User: The target is the lysozyme inhibitor LprI-like N-terminal domain-containing protein from Maritimibacter: MMRFLIASFCLLATPAVAQDLTYDFAHSRDCIAATDDWFEKLQCIGTSANRCMEDTEGGYSTVGTGACIWAEYEDWDAELNALYGPLRERLANDDKVNEMPVSTSDALRDAQRAWIPWRDAACAFERSKWGGGTGGGPAEAGCLMQMTAERALSLRNELEFH

The starting binder is a nanobody: QVQLVETGGGLVQAGGSLRLSCAASGNISSIYRMGWYRQAPGKQRELVAAIYRRGFTLYADSVQGRFTISRDNAKNAVYLQMNSLTPEDTAVYFCNANIRSSPGTSDGYDYWGQGTQVTVSS

Predicted structure:
């Protein structure tokens, strides 16, 4: 199975030569950990992407900018997914213990299901403003990183409150 | 409300340079992106350069390598350095600010300057 997947990647590898990024999510994570202020935490988003652009050969090119931003977006997406499950469980337990007439856990599920296509559409709209030019991809990635990070921080705040 | 004031347009010979300035005032804390659009006679307005809240910059393919956008956070201003100008760069240039008001909202409002004419003669 895995040997065949590797062989299939040969057809996709032409212009997608893996760029060696000097990237570390800890820059953003440590920035956030250094403050309790919500708005200061929001300013930390993109710190790892910016360091990646500075530290990577060609990092400020359009391709390098997009790659560095995408790497931080992927880390925020992973953070969001890691927070969602435990938060759903916490809310479901609290709903039972407090005999809630409306499930807050189900409300979170429904909110997240609505939010994902909204984020994707909003970021496709930001991309479209570049008229098909090479700036569109990095613009979309920046939008995805920002919105996903904001959502992950919001769910983290909810989980820590409970 | 965001108010945008452009300066620096004018007439220049091909191969020359101009520097546009745009100062933002009002409720600027929610600005997600600032940049420059241009509109030549009979053409659609196009986004030529932007600087995003996180500091990264992007350019239209037609100006990449010739134009540089920068930001002065103390003055709430952005600048467009335009080098190696050609007659095809002749347009009205508009400063733009895109506002995102809070988490969970995207596409706030676009605010526009009045525009400044750039004319590149051969």
């Amino acid at each position: 199975m895995m040997r065949f997947l590797i062989a299939s990647f040969c057809l996709l590898a032409t212009p997608a030569v893996a760029q060696d990024l000097t990237y570390d999510f800890a820059h953003s994570r440590d920035c956030i950990a250094a403050t309790d202020d919500w708005f200061e935490k929001l300013q930390c988003i993109g710190t790892s992407a910016n360091r990646c652009m500075e530290d990577t050969e060609g990092g400020y090119s359009t391709v390098g900018t997009g790659a560095c931003i995408w790497a931080e977006y992927e880390d925020w997406d992973a953070e969001l997914n890691a927070l969602y499950g435990p938060l759903r469980e916490r809310l479901a337990n609290d709903d039972k213990v407090n005999e809630m007439p409306v499930s807050t856990s189900d409300a979170l599920r429904d909110a997240q299901r609505a939010w994902i296509p909204w984020r994707d559409a909003a970021c496709a709209f930001e991309r479209s403003k570049w008229g098909g030019g090479t700036g569109g991809g990095p613009a979309e990635a920046g939008c995805l990183m920002q919105m996903t990070a904001e959502r992950a921080l919001s769910l983290r705040n909810e989980l820590e409150f409970h | 409300q965001v108010q945008l004031v452009e300066t620096g347009g004018g007439l220049v010979q091909a191969g020359g340079s101009l520097r546009l300035s745009c100062a933002a005032s009002g409720n600027i804390s929610s600005i997600y992106r600032m940049g420059w659009y241009r509109q030549a006679p009979g053409k659609q307005r196009e986004l030529v350069a932007a600087i995003y809240r996180r500091g990264f910059t992007l350019y239209a393919d037609s100006v990449q390598g010739r134009f540089t956008i920068s930001r002065d956070n103390a003055k709430n201003a952005v600048y467009l350095q335009m080098n190696s100008l050609t007659p095809e760069d002749t347009a009205v240039y508009f400063c733009n600010a895109n506002i995102r008001s809070s988490p969970g909202t995207s596409d706030g409002y676009d605010y526009w300057g009045q525009g400044t004419q750039v004319t590149v003669s051969s």

Where do they meet?

Reply: On a largely helical face of the target. Numbering each chain sequentially, binder L47, A50 and L58 gather around target W130, while binder F56 lies against target M53, T65, I69 and G142. Binder R33 pairs with target E126, and binder D61 hydrogen-bonds to target T134.

All structures here, and all verdicts on whether binding rises, falls or holds, are computed rather than measured. Replacements are made in the template, the best design so far, and the residues they touch are the target's.

User: Take R54A+I99P+D107G. R54, in CDR2, hydrogen-bonds to the backbone of L42, Q43 and I45, and through its own backbone to N50. The other two, in CDR3, make no steady contact. How does this stack up against the start?

Reply: Ahead in predicted binding, so it becomes the template. A54 keeps only the N50 bond, P99 and G107 stay off the target, and binder R53 gains a salt bridge with E150. The long side chain at 54 seems dispensable, though no single replacement can take the credit.

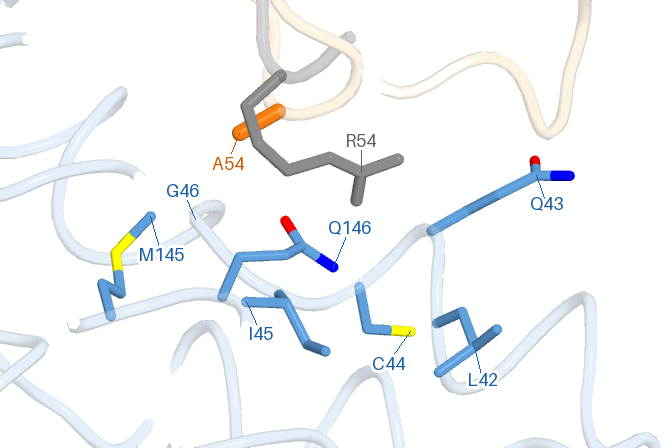
R54A near target L42, Q43 and I45, with the old side chain gray, the new one orange and the target blue. These views use one predicted model apiece and draw its polar contacts as dashes; a bond that most other predictions lack is treated as absent in the text.

User: In R33F+Y52N+L58R, R33 pairs with E126 near K129, Y52 hydrogen-bonds to E126 and W130, and L58 rests on W130, P138 and A139. Does this disrupt association?

Reply: Yes, severely, by prediction, and no reliable pose emerges. Losing the salt bridge while putting charge on a nonpolar patch may be too much.

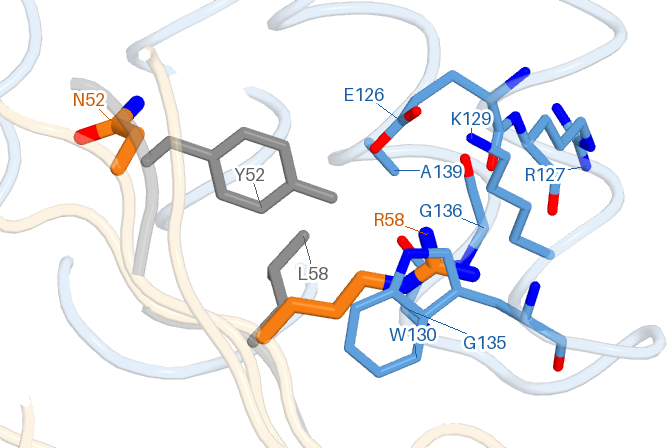
L58R and Y52N overlaid on the earlier pose, near target E126, W130 and A139.

User: R33Q+F56N+L58F+P103Y changes R33 and L58 again, plus F56 on the M53 and I69 patch and CDR3's P103 on M147. What is the net effect?

Reply: A large predicted loss, with no dependable placement. Small, polar asparagine probably covers that greasy patch poorly, but any of the replacements could contribute.

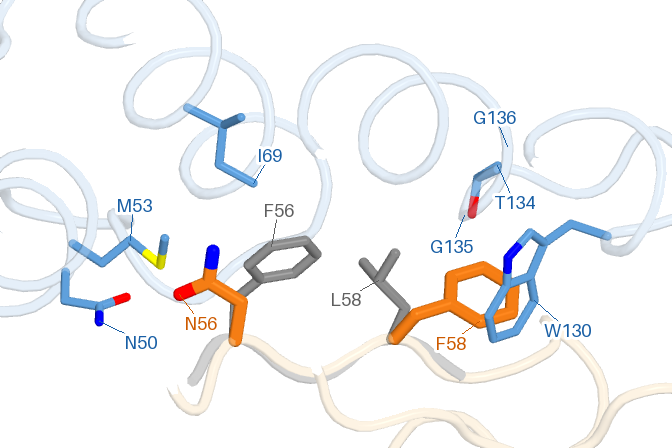
L58F and F56N overlaid on the earlier pose, near target M53, I69 and W130.

User: R53 has its salt bridge with E150. If R53K were built, would it beat the template?

Reply: Most likely, yes, the predictions say, and it becomes the template. K53 gives up the bridge and just grazes Q43. Elsewhere, binder Q64 hydrogen-bonds to T62, and binder R100 pairs with E126, though near the like-charged K129. The smaller lysine may let the binder settle differently.

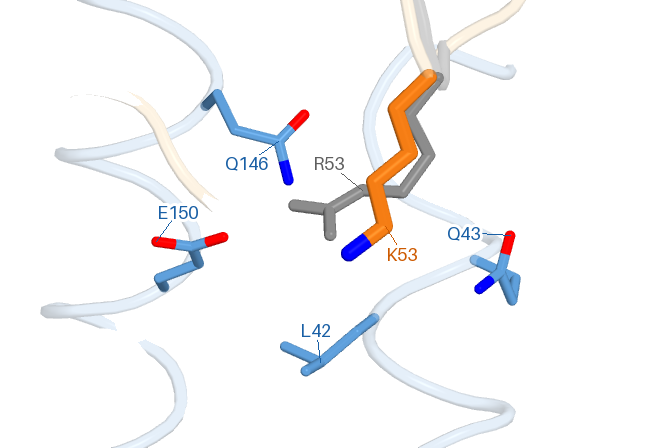
R53K near target Q43 and E150.

User: In G55Y+L58S+Y59M, G55 brushes N50, L58 covers W130, P138 and A139, and Y59 brushes W130. What is the impact?

Reply: Strongly negative, as modelled. Y55 and M59 make only glancing contact. S58 still meets W130 and hydrogen-bonds to the G135 backbone, but leaves P138 and A139 to neighboring binder residues, and binder Q64 loses T62. A polar bond may be poor compensation for leucine's nonpolar bulk.

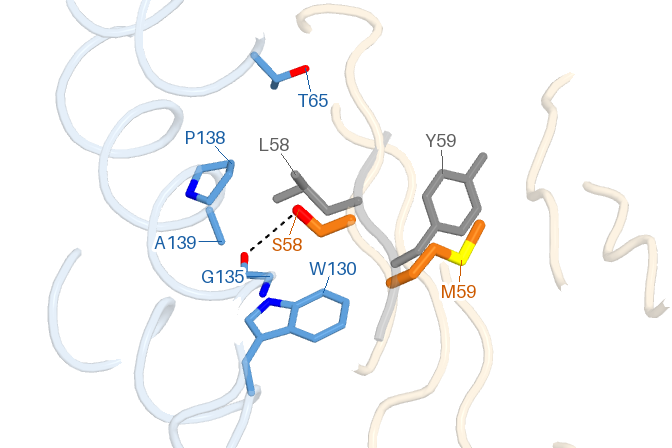
L58S and Y59M near target W130, G135, P138 and A139.

User: For A54N+P99T+T105S+D110N, A54 has its backbone bond to N50, T105 grazes W118, and the others have no steady contact. How does it compare?

Reply: Far behind in predicted binding. N54 keeps the bond, and the other new residues stay clear of the target. Binder R100 switches from E126 to E150, and binder S102 loses its hydrogen bond to E150. CDR3 may be rearranging, perhaps because proline no longer stiffens it.

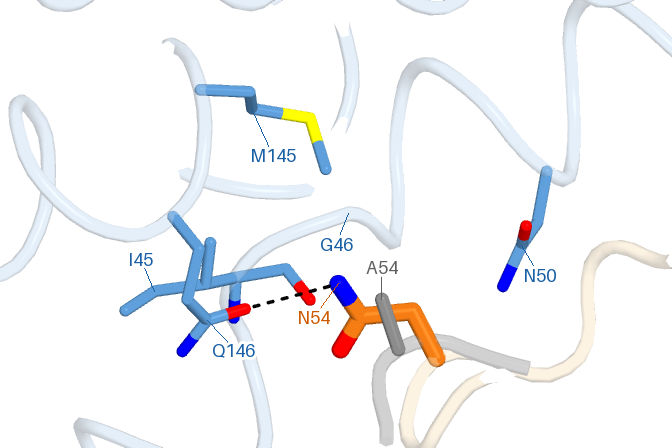
A54N near target I45, G46 and N50.

User: Consider Y32R+K53R+A54R+G107D. Y32, in CDR1, lies on Q146 and hydrogen-bonds to the C143 backbone. K53 grazes Q43, A54 bonds to N50, and G107 has no steady partner. Is association disrupted?

Reply: Yes, heavily, in the prediction, which finds no convincing pose. Apart from Y32R, these restore starting residues that allowed a pose before, so suspicion falls on losing the tyrosine, though the combination may matter.

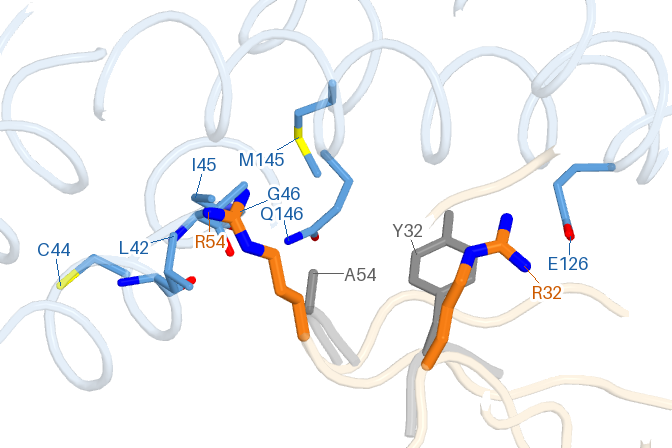
A54R and Y32R overlaid on the earlier pose, near target I45, E126 and Q146.

User: In A50I+S102N+G104L, A50 sits against W130, S102 hydrogen-bonds to E150, and G104 skims W118, A122 and M147. What is the net result?

Reply: A steep computed loss. I50 stays on W130, N102 meets W118 and M147, and L104 meets W118, A122 and F125. But binder Y52 loses its bond to W130, and binder R100 leaves E126. The extra bulk may displace existing contacts.

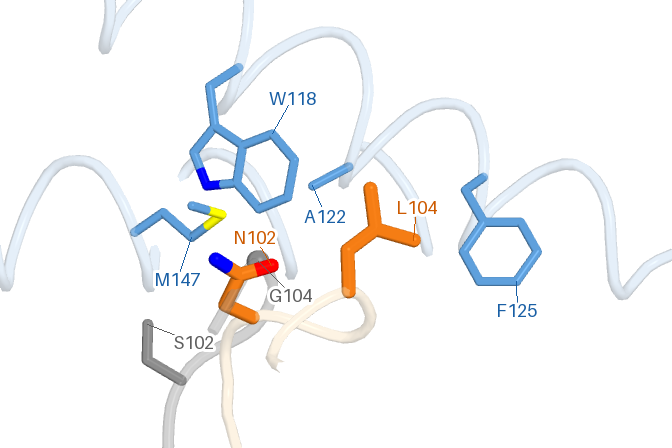
G104L and S102N near target W118, A122, F125 and M147, with the old binder overlaid on the new pose.

User: R33K+L58D+G104D alters the partner of E126, the leucine on W130 and the glycine by W118. Would it outdo the template?

Reply: Probably not; it is predicted to fall far short, without a trustworthy pose. Lysine preserves the positive charge, but both aspartates would face largely nonpolar surfaces, where shedding water is costly.

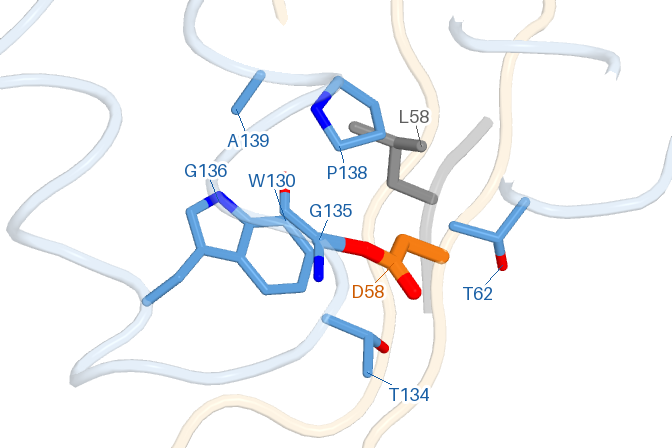
L58D near target W130, P138 and A139.

User: S29, in CDR1, has no steady target contact. How would you describe the impact of S29A?

Reply: Negligible for predicted binding, so the template keeps serine. A29 has no lasting contact either, which suggests this hydroxyl matters little.

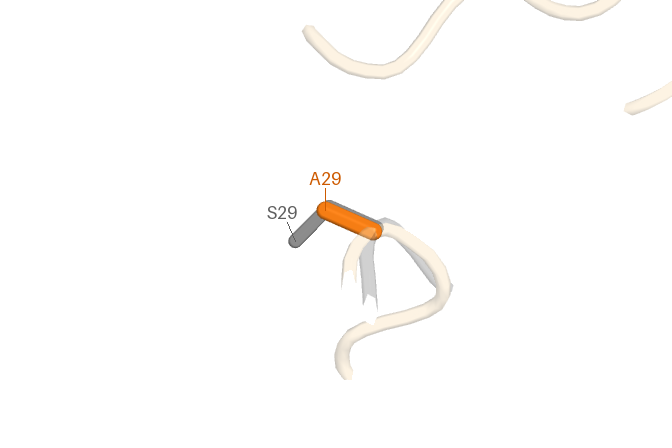
S29A, with no target residue close enough to be drawn.

User: In Y52S+G55S+S101D+G104L, Y52 hydrogen-bonds to W130, while G55 lightly touches N50, S101 E150, and G104 the W118 patch. Where does it stand?

Reply: Far behind, by prediction, with its placement unresolved. Serine is probably too short to replace tyrosine's bond, and aspartate could repel E150.

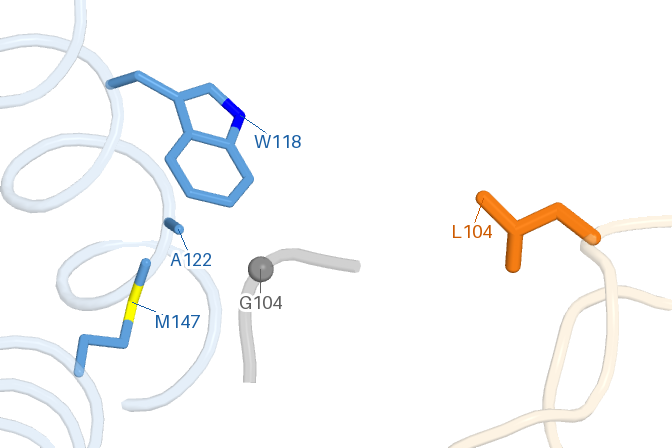
G104L overlaid on the earlier pose, near target W118, A122 and M147.

User: Y52G+G55S+L58P changes both Y52 and L58 at W130, along with the glycine by N50. Does that disturb association?

Reply: Yes, the predicted disruption is severe, and no firm pose results. W130 would lose much of its cover, and proline may distort the binder's strand.

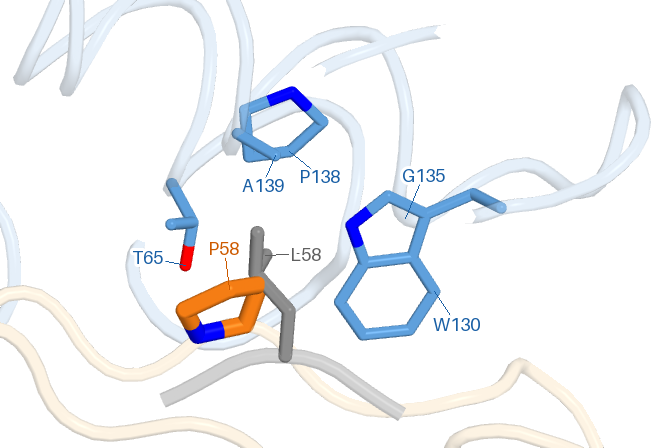
L58P near target W130, P138 and A139.

User: Y52A+A54L+Y59F involves Y52's bond to W130, A54's backbone bond to N50 and Y59's light touch on W130. What is the net change?

Reply: A large loss in modelled binding, with no credible pose. Removing the ring and hydroxyl at 52 is a plausible cause, although leucine might also crowd position 54.

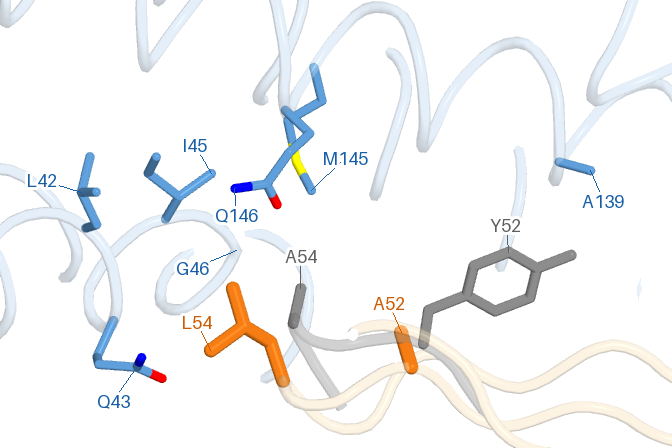
A54L and Y52A overlaid on the earlier pose, near target I45, G46 and A139.

User: Y32 contacts Q146 and the C143 backbone. Would Y32K alone beat the template?

Reply: Probably not; its predicted binding is far weaker. K32 leaves both partners for a salt bridge with E126, near the positive K129. Binder R100 loses E126, and binder Q64 loses T62. Tyrosine's broad ring and hydroxyl apparently suit this spot better than another positive charge.

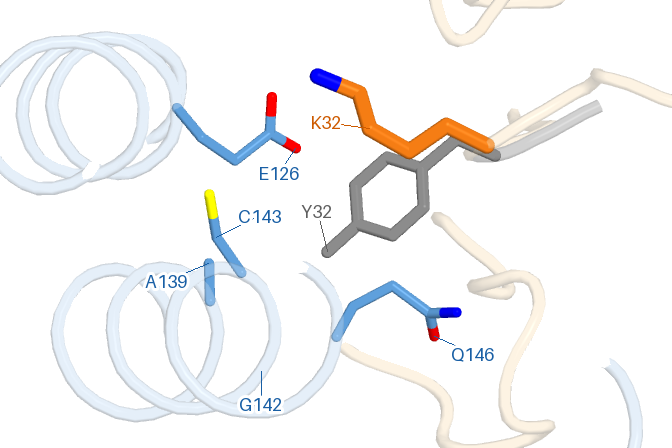
Y32K near target E126, C143 and Q146.

User: In A54N+N98R+S101A+T105S, A54 bonds to N50, N98 has no steady contact, S101 grazes E150, and T105 grazes W118. What impact do you expect?

Reply: A strongly negative one is predicted. N54 adds contact with G46, A101 brushes W118, and S105 sits clear. R98 lies on F125 and pairs with E126 near K129, while binder R100 loses that pairing. The new arginine may merely compete for an occupied acid.

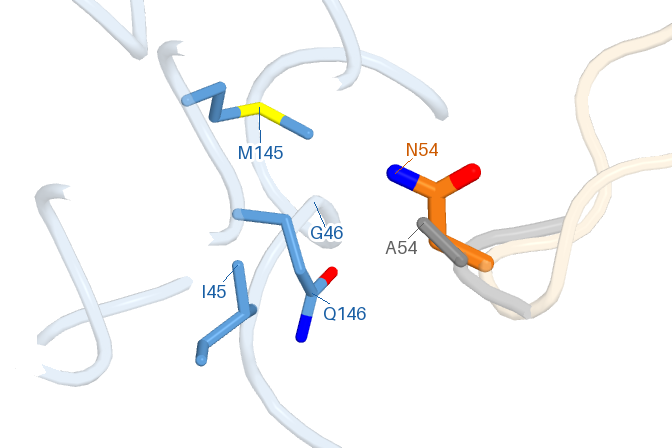
A54N near target I45, G46 and Q146.

User: S101I+S102G+Y109Q+D110S is all in CDR3. S101 grazes E150, S102 hydrogen-bonds to it, and the other two lack steady contacts. How does it stack up?

Reply: Ahead in predicted binding, making it the template. I101 nestles against C143, Q146 and M147, G102 skims A122 and F125, and binder P103 trades C143 for F125. Q109 and S110 stay off the target. Nonpolar packing plausibly outweighs the lost E150 bond and binder R100's lost bridge to E126, though no replacement is isolated.

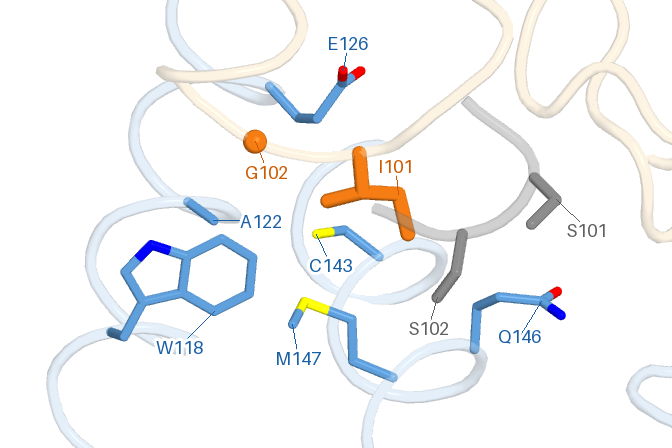
S101I and S102G near target A122, C143, Q146 and M147, with the old binder overlaid on the new pose.

User: For Y32L+Y52F+P103A, Y32 now lies on E126 and Q146 and bonds to C143, Y52 bonds to W130, and P103 rests on A122 and F125. Is association disrupted?

Reply: Yes, greatly, as computed. L32 touches the same residues and F52 meets A139, but neither has a hydroxyl to keep its hydrogen bond. A103 loses steady contact. Staying nonpolar seems insufficient here.

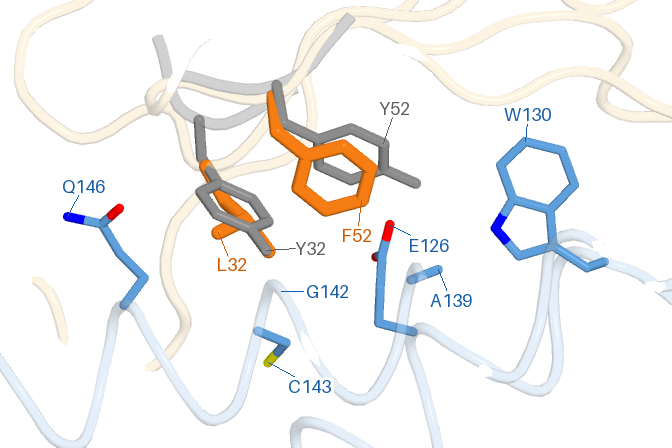
Y32L and Y52F near target E126, W130, A139 and C143.

User: In Y32D+G55D+I101L, Y32 has those same contacts, G55 brushes N50, and I101 sits on C143, Q146 and M147. What is the net effect?

Reply: A large predicted loss. D32 comes away from the target, perhaps repelled by E126, and D55 still only brushes N50. L101 shifts to W118 and F125, and binder P103 loses F125. Leucine's different branching may matter, or it may move because the tyrosine is gone.

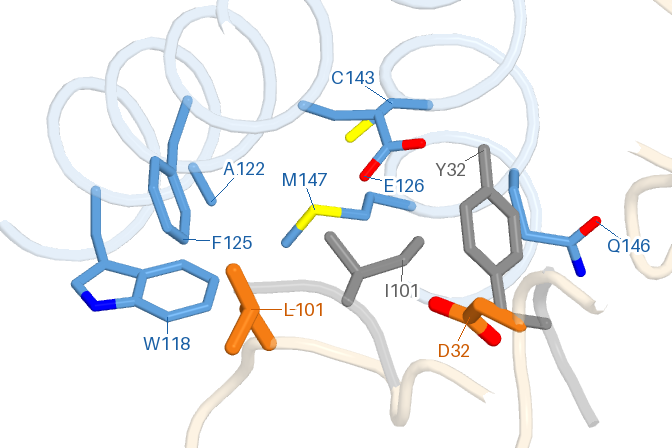
I101L and Y32D near target W118, F125, E126 and Q146.

User: Which design is best overall?

Reply: The one carrying R53K+R54A+I99P+S101I+S102G+D107G+Y109Q+D110S, predicted to bind far better than the start, with a confidently modelled interface: QVQLVETGGGLVQAGGSLRLSCAASGNISSIYRMGWYRQAPGKQRELVAAIYKAGFTLYADSVQGRFTISRDNAKNAVYLQMNSLTPEDTAVYFCNANPRIGPGTSGGQSYWGQGTQVTVSS

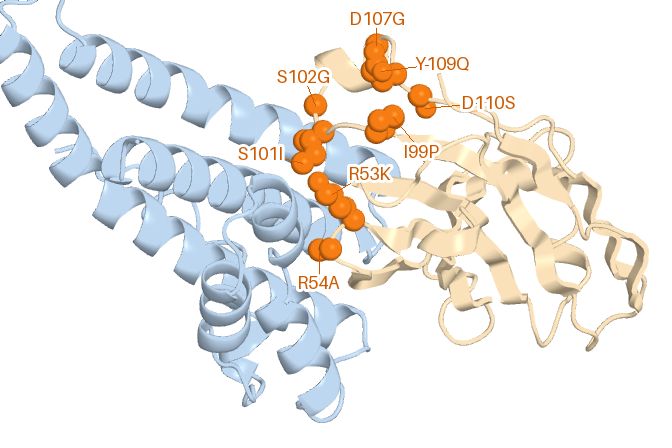
The final complex, with the target pale blue, the binder pale orange and side chains that differ from the start as orange spheres.

User: So what does this target want from a binder?

Reply: The predictions favor nonpolar cover secured by a few well-placed polar bonds. Around target W130, that means binder L47, a small A50, a hydrophobic L58 and a hydrogen-bonding Y52. Binder F56 supplies a ring for target M53 and I69, while I101 and P103 cover the target surface from M147 to F125.

They also favor tyrosine at binder 32, bonded to the target's C143 backbone, and lysine over arginine at 53, both supported by single replacements. Binder R33 pairs with target E126, the A54 backbone bonds to target N50, and D61 holds target T134. Most of these preferences rest on contacts or grouped replacements, and binder L47 and D61 are never varied.

The predictions disfavor charge on the nonpolar patches, shrinking binder 52, 56 or 58, and enlarging the glycines at 55 and 104, again judging from grouped changes. Extra positive residues near target E126 and K129 also fare poorly, so a new salt bridge is no guarantee of better predicted binding.